# Fitting an antibody to a DUF6950 protein

The surface this antibody covers is a patchwork of helix, strand and loop. A stretch rich in proline and other nonpolar residues offers places to pack against, while exposed backbone and a few charged side chains offer polar partners. It belongs to a DUF6950 domain-containing protein from Sphingomonadaceae.

Target sequence: MNLLERVERTQKSIDEFFGQPFKWGEADCGILAGRHLENMGFETRLAEARRYSTELGAKRAMTALGCASMEDFIDAYGFQRIPPAMALPGDIVGFPGGSDERPWTGLGVMIDAGEHLIGFANGEVMRGPARVCTVAWRVA

The binder is an antibody Fv, made of the variable domains of a heavy chain (HC) and a light chain (LC).

Starting design: VH: QVQLVQSGAEVKKPGASVKVSCKASGYTFADYTIHWVRQAPGQGLEWMGYIDAKYGLVKYNEKFKGKATMTSDTSASTAYMELSSLRSDDTAVYYCARIESEDRFSLGYWGQGTTVTVSS VL: DIVMTQSPSTLSASVGDRVTITCKASQSITKYLAWYQQKPGKAPKLLISDATTLQSGVPSRFSGSGSGTEFTLTISSLQPDDFATYFCQQLYDNPLTFGQGTKLEIK

Predicted structure:
């Protein structure tokens, strides 16, 4: 997949999610990541993820998939982890999310030639700087 | 055998420009990024940026945006770095380097370096 | 920018000595740390990638350790060929900064 194709498919994910309010099971970081992977041409398990409406329900859905974390969820597709500095548009990225009491990795999508990401912040999908990423996966 | 061969030494006056070439052989040029690293006399190494010919993507160290322009010619298996508006503190050895593999981004293969001297 | 600080800046040692060079990052870089050797007038040579992975053709007396913010390059028994300058580089976040270098000299 060349850069133009990555950007085009990533734009579908931007168009679908940018500005969307957060809602467990409908518009959360797992749904964002899964829908983006589908836009990139990968099969996902989104049908299972759509059976929850709360944070605890999301955690149980992850456990039922055999995943202890958001990192495990993406790792299960077999994508290679890469340095955040090397992420391309269309790659999945992780950044600090959750609360101080219950921290967890938020998931997002790298955009803008790798300078920004889209992900959930302040209750909606927003553009953020790539420098906040702590982990990245090559989607290919 | 992976090999990077750089163009020869350059002596330039302030305000001029210079274009350093880095000809690659022994691998498929577009499959691996090429980084540029400078070393001023008696100084350490400084990362300038990289070019990904496969994706047409260039990433610069912000310090060198507007100073350096990185390009490539895949048909010639050659990366280029142009430095503009040269000053005496641009005097350095400039290296090109290729990443060690598709999934490890340490700089495994280096050119011999090109000395650029800027003097009045 | 992530600052990479090497210590010591200069190290004097004898053939056969065990030497240790330290690289500290101003924030966590996980495992994304490389070590290079450079001799005068020559390009750097990659010794270690991902903090601990020894490159093919590099003598087994070289080893790397660490993760997060503190990393160590060790030469278990110094040889004449090992007198050089050593650099670390982080590959975690742009710009991909180098340490300032450690010059290893004959005592």
């Amino acid at each position: 997949m060349n850069l133009l194709e990555r950007v085009e498919r990533t734009q579908k994910s931007i168009d679908e999610f940018f500005g969307q309010p957060f809602k467990w099971g409908e518009a959360d970081c797992g749904i964002l990541a899964g829908r983006h992977l589908e836009n990139m041409g990968f099969e996902t398990r989104l049908a299972e993820a759509r059976r929850y409406s709360t944070e605890l329900g999301a955690k149980r859905a992850m456990t039922a998939l055999g995943c202890a974390s958001m990192e495990d969820f993406i790792d299960a597709y077999g994508f290679q982890r890469i340095p955040p500095a090397m992420a391309l548009p269309g790659d999945i990225v992780g950044f600090p999310g959750g609360s101080d009491e219950r921290p967890w990795t938020g998931l997002g999508v790298m955009i803008d030639a790798g300078e920004h990401l889209i992900g959930f912040a302040n209750g909606e999908v927003m553009r953020g700087p790539a420098r906040v990423c702590t982990v990245a996966w090559r989607v290919a | 055998q992976v090999q990077l061969v750089q163009s020869g030494a350059e002596v330039k006056k302030p305000g001029a420009s210079v274009k350093v070439s880095c000809k690659a052989s022994g691998y498929t040029f577009a499959d691996y990024t090429i980084h540029w690293v400078r070393q001023a006399p008696g100084q350490g190494l400084e990362w300038m940026g990289y070019i990904d010919a496969k994706y047409g993507l260039v990433k610069y160290n912000e310090k060198f945006k507007g100073k350096a322009t990185m390009t490539s010619d895949t048909s010639a298996s050659t990366a280029y770095m142009e430095l503009s508006s040269l000053r005496s503190d641009d005097t350095a050895v400039y290296y090109c380097a290729r990443i060690e593999s598709e999934d490890r981004f340490s700089l495994g293969y280096w050119g011999q370096g090109t000395t650029v001297t800027v003097s009045s | 920018d992530i600052v990479m600080t090497q210590s010591p800046s200069t190290l004097s040692a004898s053939v056969g000595d065990r030497v240790t060079i330290t690289c500290k990052a101003s924030q966590s870089i996980t495992k994304y740390l490389a070590w290079y050797q450079q001799k005068p007038g020559k390009a750097p040579k990659l010794l270690i990638s991902d903090a601990t992975t020894l490159q093919s053709g590099v003598p087994s007396r070289f080893s790397g350790s660490g993760s997060g913010t503190e990393f160590t390059l060790t030469i278990s028994s110094l040889q004449p060929d090992d007198f050089a300058t050593y650099f670390c580089q982080q590959l975690y976040d742009n710009p991909l900064t180098f340490g300032q270098g450690t010059k290893l000299e004959i005592k």

Numbering runs sequentially along each chain, and residues without an HC or LC label belong to the target. Every structure and outcome here is a computer prediction, with nothing measured in a lab. Each variant makes one swap in the best design so far.

## CDR-H2 and the target's loops

The first swap is HC K59N. In the starting design, HC Lys59 makes a hydrogen bond to the backbone of target Gly114. Compared with that design, the variant is predicted to bind worse.

No reliable bound arrangement emerges, so the asparagine's contacts are unknown. It is shorter than lysine and uncharged, and may be unable to reach this loop, which includes the acidic Glu115. The lysine stays.

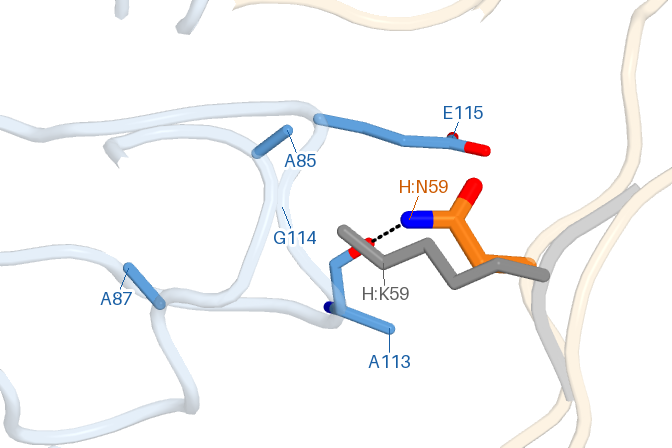
HC K59N, with the old side chain in gray, the new one in orange, and target residues including Ala113, Gly114 and Glu115 in blue. In every panel, a dashed line is a polar contact in that particular model; the text follows the consensus of the predictions, so the two can differ.

HC Y50W puts tryptophan in place of a tyrosine that rests against target Met86. Predicted binding strength seems lower than for the best design so far.

Again the antibody cannot be placed on the target with confidence. Tryptophan's double ring may need more room than this position offers, and the swap is dropped.

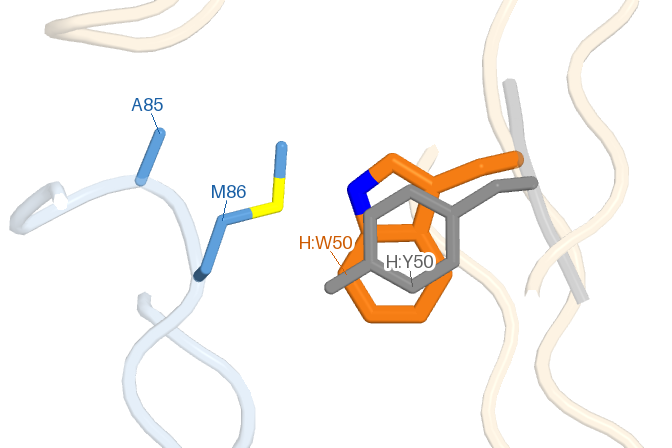
HC Y50W beside target Ala85 and Met86.

HC Y55D replaces a tyrosine that lies against target Leu3, Arg6 and Leu88. The variant is expected to engage the target less strongly than the best design so far.

Its placement is also too uncertain to read. Aspartate could in principle pair with the arginine, but a small, charged group is probably a poor substitute for a broad ring beside leucines. HC Tyr55 remains.

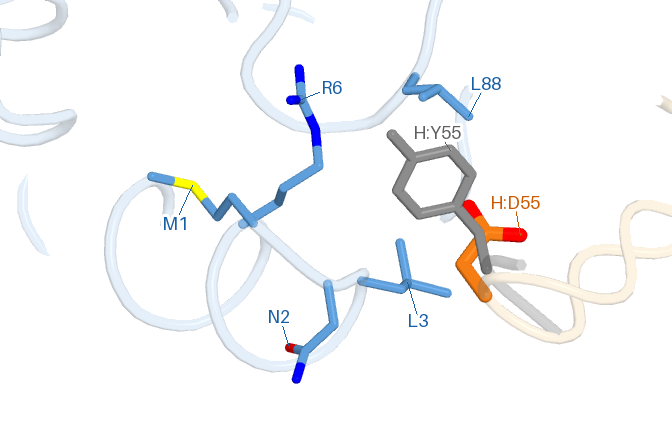
HC Y55D, laid onto the earlier design's pose, with target Leu3, Arg6 and Leu88.

## The heavy chain around target Met86

HC Y50K exchanges the ring touching target Met86 for a flexible, positively charged side chain. Judged against the best design so far, the modelled hold is neither firmer nor looser.

HC Lys50 hydrogen bonds to the backbone of target Ala85. Meanwhile, LC Leu91 picks up contact with Met86, and LC Asn94 with Ala85. These gains may offset the loss of the ring. The starting design remains the one to beat.

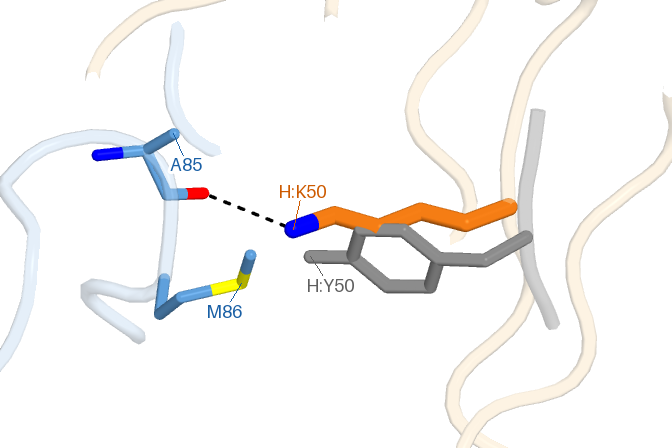
HC Y50K beside target Ala85 and Met86.

In CDR-H3, HC F105P replaces a phenylalanine that covers target Ile82, Pro83 and Met86. With this swap, predicted binding is greatly improved.

HC Pro105 still meets Pro83 and Met86, though it gives up Ile82. Elsewhere, HC Glu102 gains a salt bridge to target Arg138, and LC Asn94 gains a hydrogen bond to the backbone of Ala85. Proline is compact and restricts backbone motion, so it may hold the loop in a shape that lets other residues reach their partners. The swap is carried forward.

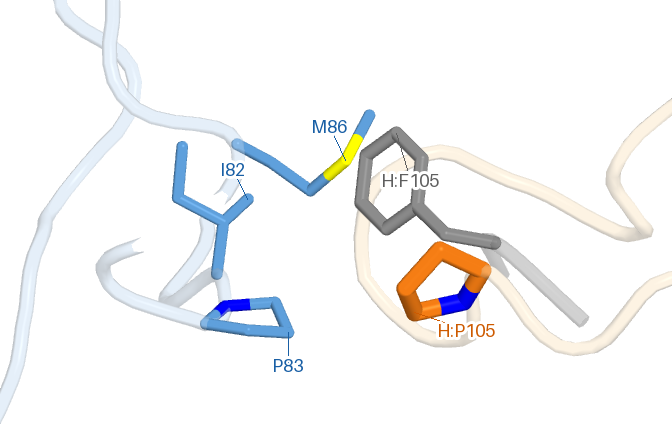
HC F105P with target Ile82, Pro83 and Met86.

## The light chain along target Pro83, Pro84 and Thr134

LC Y92H changes a CDR-L3 tyrosine that now touches target Pro84 and Thr134. It also makes a backbone-to-backbone hydrogen bond with Ala85 and bonds to the backbone of Cys133. In terms of computed binding, the variant is an improvement.

LC His92 keeps those hydrogen bonds and the Pro84 contact but lets go of Thr134. LC Thr30 now meets Thr134, and HC Lys59 settles against target Glu115. The smaller polar ring may preserve the useful bonds while letting its surroundings fit more closely. This becomes the best design so far.

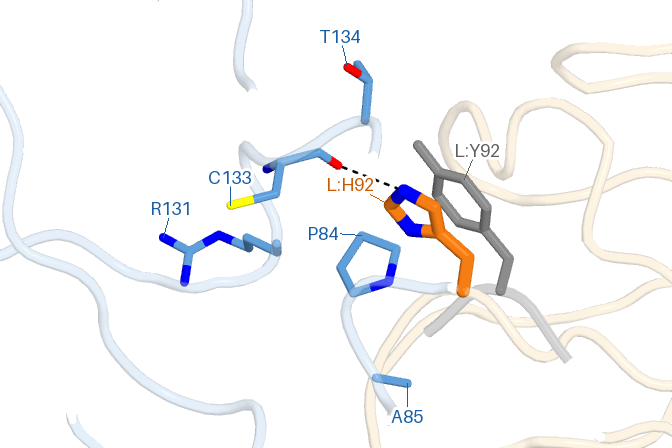
LC Y92H with target Pro84, Ala85, Arg131, Cys133 and Thr134.

Next door, LC L91Y enlarges a leucine that only grazes target Pro83 and Ala85. Set against the best design so far, its predicted binding is about equivalent.

The tyrosine makes fuller contact with Pro83, but that extra packing apparently adds little. The leucine is kept.

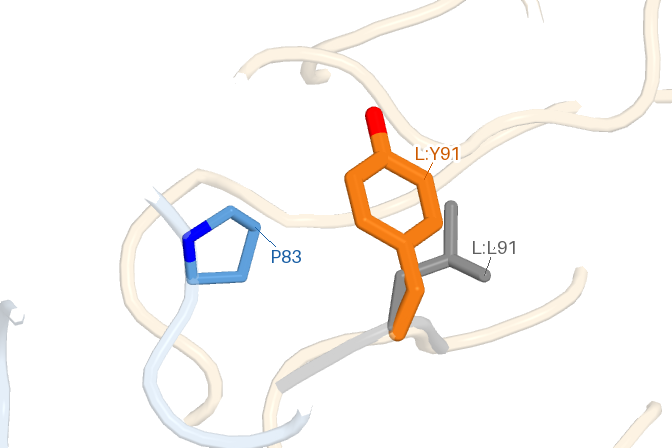
LC L91Y beside target Pro83.

In CDR-L1, LC Y32P replaces a tyrosine lying against target Pro83 and Pro84. Modelled binding strength seems lower than for the best design so far.

LC Pro32 reaches only Pro83, although LC His92 gains contact with Thr134. Aromatic rings often stack well on prolines, so losing this one is a plausible cost. Proline may also bend the antibody loop unfavorably. The tyrosine stays.

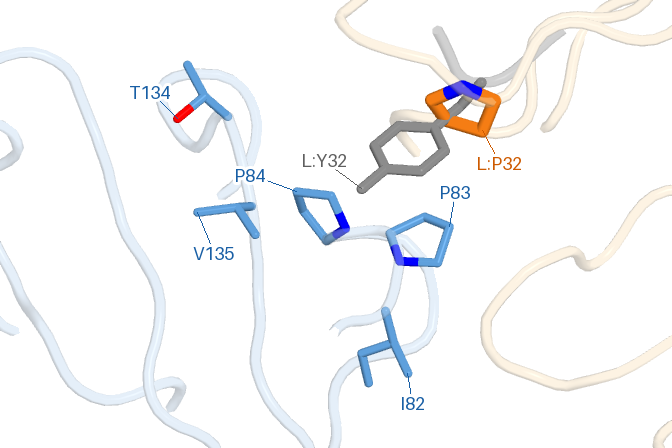
LC Y32P with target Ile82, Pro83, Pro84 and Thr134.

LC T30V changes the threonine touching target Thr134 to valine, which has a similar shape but a methyl in place of the hydroxyl. The variant is predicted to engage the target more strongly than the best design so far.

LC Val30 keeps the same partner. The new contacts come from LC Tyr32, which now leans on Thr134 and hydrogen bonds to its backbone. A nonpolar side chain may be easier to bury here, helping the loop settle against the target's strand. The valine is carried forward.

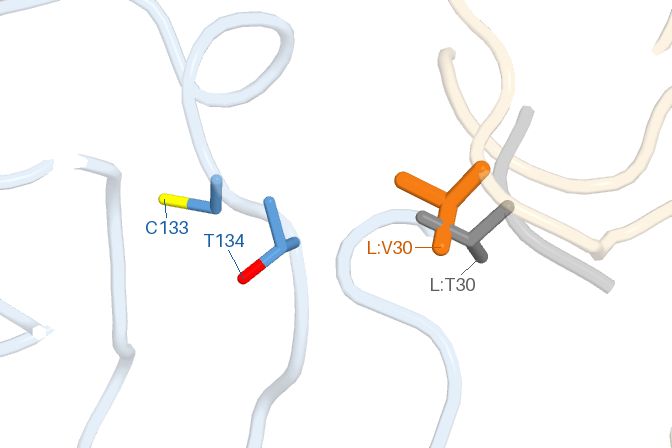
LC T30V beside target Cys133 and Thr134.

LC Y32F removes the hydroxyl from that tyrosine, which at this point touches Pro83, Pro84 and Thr134 and bonds to the Thr134 backbone. Relative to the best design so far, the computed hold is neither tighter nor looser.

LC Phe32 keeps both target prolines and loses the links to Thr134. Together with LC Y32P, this suggests that the ring matters more than the hydroxyl. It also cautions against crediting the valine's benefit to that hydrogen bond alone. LC Tyr32 is retained.

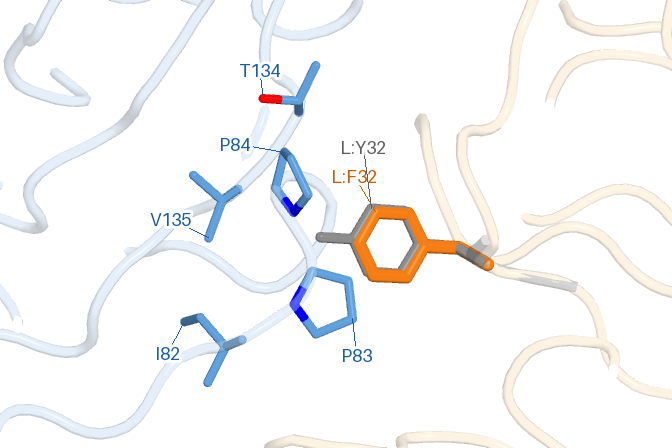
LC Y32F with target Ile82, Pro83, Pro84 and Thr134.

LC L91F puts phenylalanine where leucine lightly brushes target Pro83 and Ala85. Under this swap, predicted binding is preserved.

The ring rests on Pro83, as tyrosine's did. Neither aromatic residue brings an advantage, so the position seems to accept bulk without rewarding it. The design keeps LC Leu91.

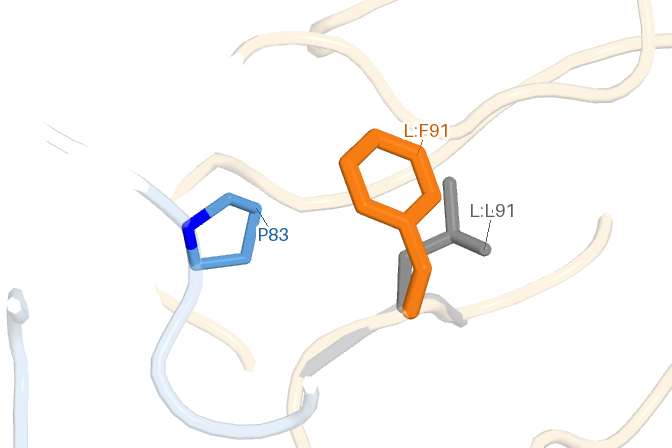
LC L91F beside target Pro83.

## The heavy chain at target Arg138, Met86 and Ala113

HC E102M replaces the CDR-H3 glutamate that forms a salt bridge with target Arg138. As far as modelled binding goes, the variant is impaired.

HC Met102 lies against target Met86 instead, and HC Tyr55 loses touch with Leu3. The new nonpolar contact probably cannot repay the lost charge pair and the lost packing elsewhere. The glutamate stays.

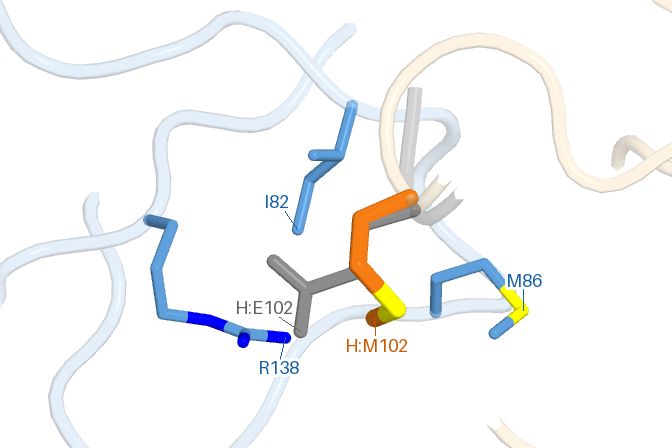
HC E102M with target Ile82, Met86 and Arg138.

HC Y50V puts a small branched side chain in place of the tyrosine on target Met86. Weighed against the best design so far, its binding is computed to be roughly equivalent.

The valine has no consistent contact with the target, which suggests that the tyrosine's packing is dispensable. With lysine also tolerated, excess bulk remains a likely explanation for the tryptophan result. The swap is not adopted.

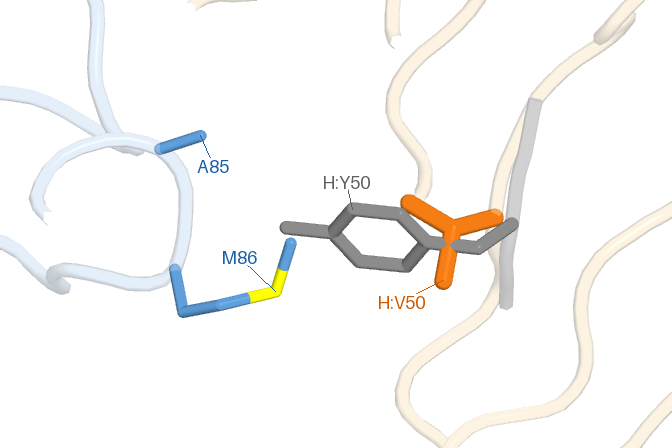
HC Y50V with target Ala85 and Met86.

HC L57I moves the branch point of a leucine that touches target Ala113. Expected binding strength seems level with the best design so far.

HC Ile57 reaches target Leu3 and Leu88 as well as Ala113. The contacts alone do not explain why this wider reach brings no gain, and the leucine remains.

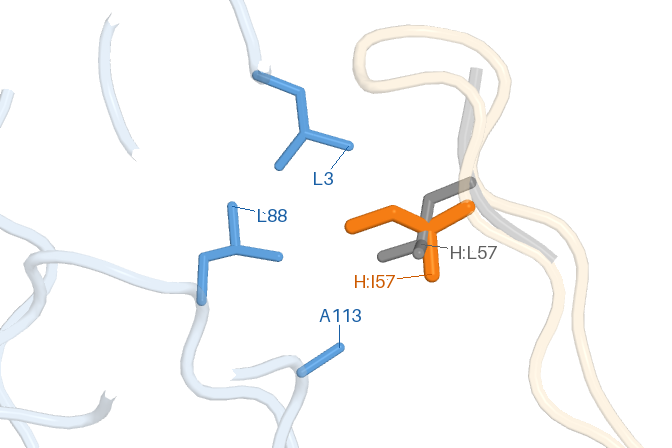
HC L57I with target Leu3, Leu88 and Ala113.

## The whole interface

The best design overall carries HC F105P, LC Y92H and LC T30V. It is predicted to bind far better than the starting design, and its interface is modelled with confidence.

Final design: VH: QVQLVQSGAEVKKPGASVKVSCKASGYTFADYTIHWVRQAPGQGLEWMGYIDAKYGLVKYNEKFKGKATMTSDTSASTAYMELSSLRSDDTAVYYCARIESEDRPSLGYWGQGTTVTVSS VL: DIVMTQSPSTLSASVGDRVTITCKASQSIVKYLAWYQQKPGKAPKLLISDATTLQSGVPSRFSGSGSGTEFTLTISSLQPDDFATYFCQQLHDNPLTFGQGTKLEIK

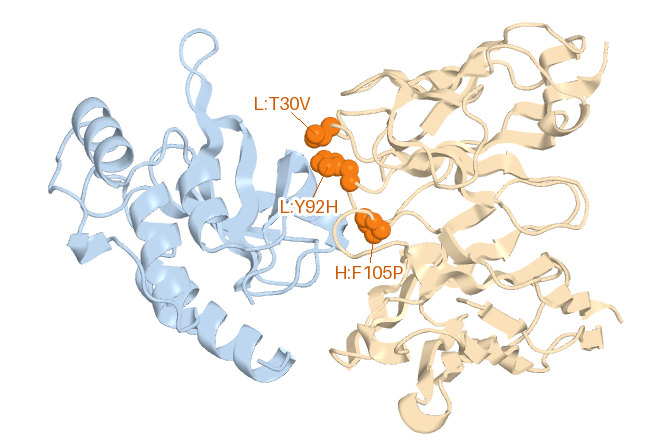
The final complex, with the target in pale blue, the binder in pale orange, and the side chains changed by HC F105P, LC Y92H and LC T30V as orange spheres.

The predictions favor a close fit around the target's stretch from Pro83 to Met86. That means a compact proline at HC 105, an aromatic ring at LC 32, and histidine over tyrosine at LC 92, where hydrogen bonds reach the backbone of Ala85 and Cys133. Beside Thr134, they prefer nonpolar valine to threonine at LC 30.

Around that patch, they favor an acidic side chain at HC 102 for target Arg138, a long basic one at HC 59 for the loop bearing Glu115, and tyrosine at HC 55 against Leu3, Arg6 and Leu88. HC 50, HC 57 and LC 91 tolerate some variation, though no swap tried there improves predicted binding.

The changes they disfavor are tryptophan at HC 50, aspartate at HC 55, proline at LC 32, and the neutral replacements tried for HC Lys59 and HC Glu102.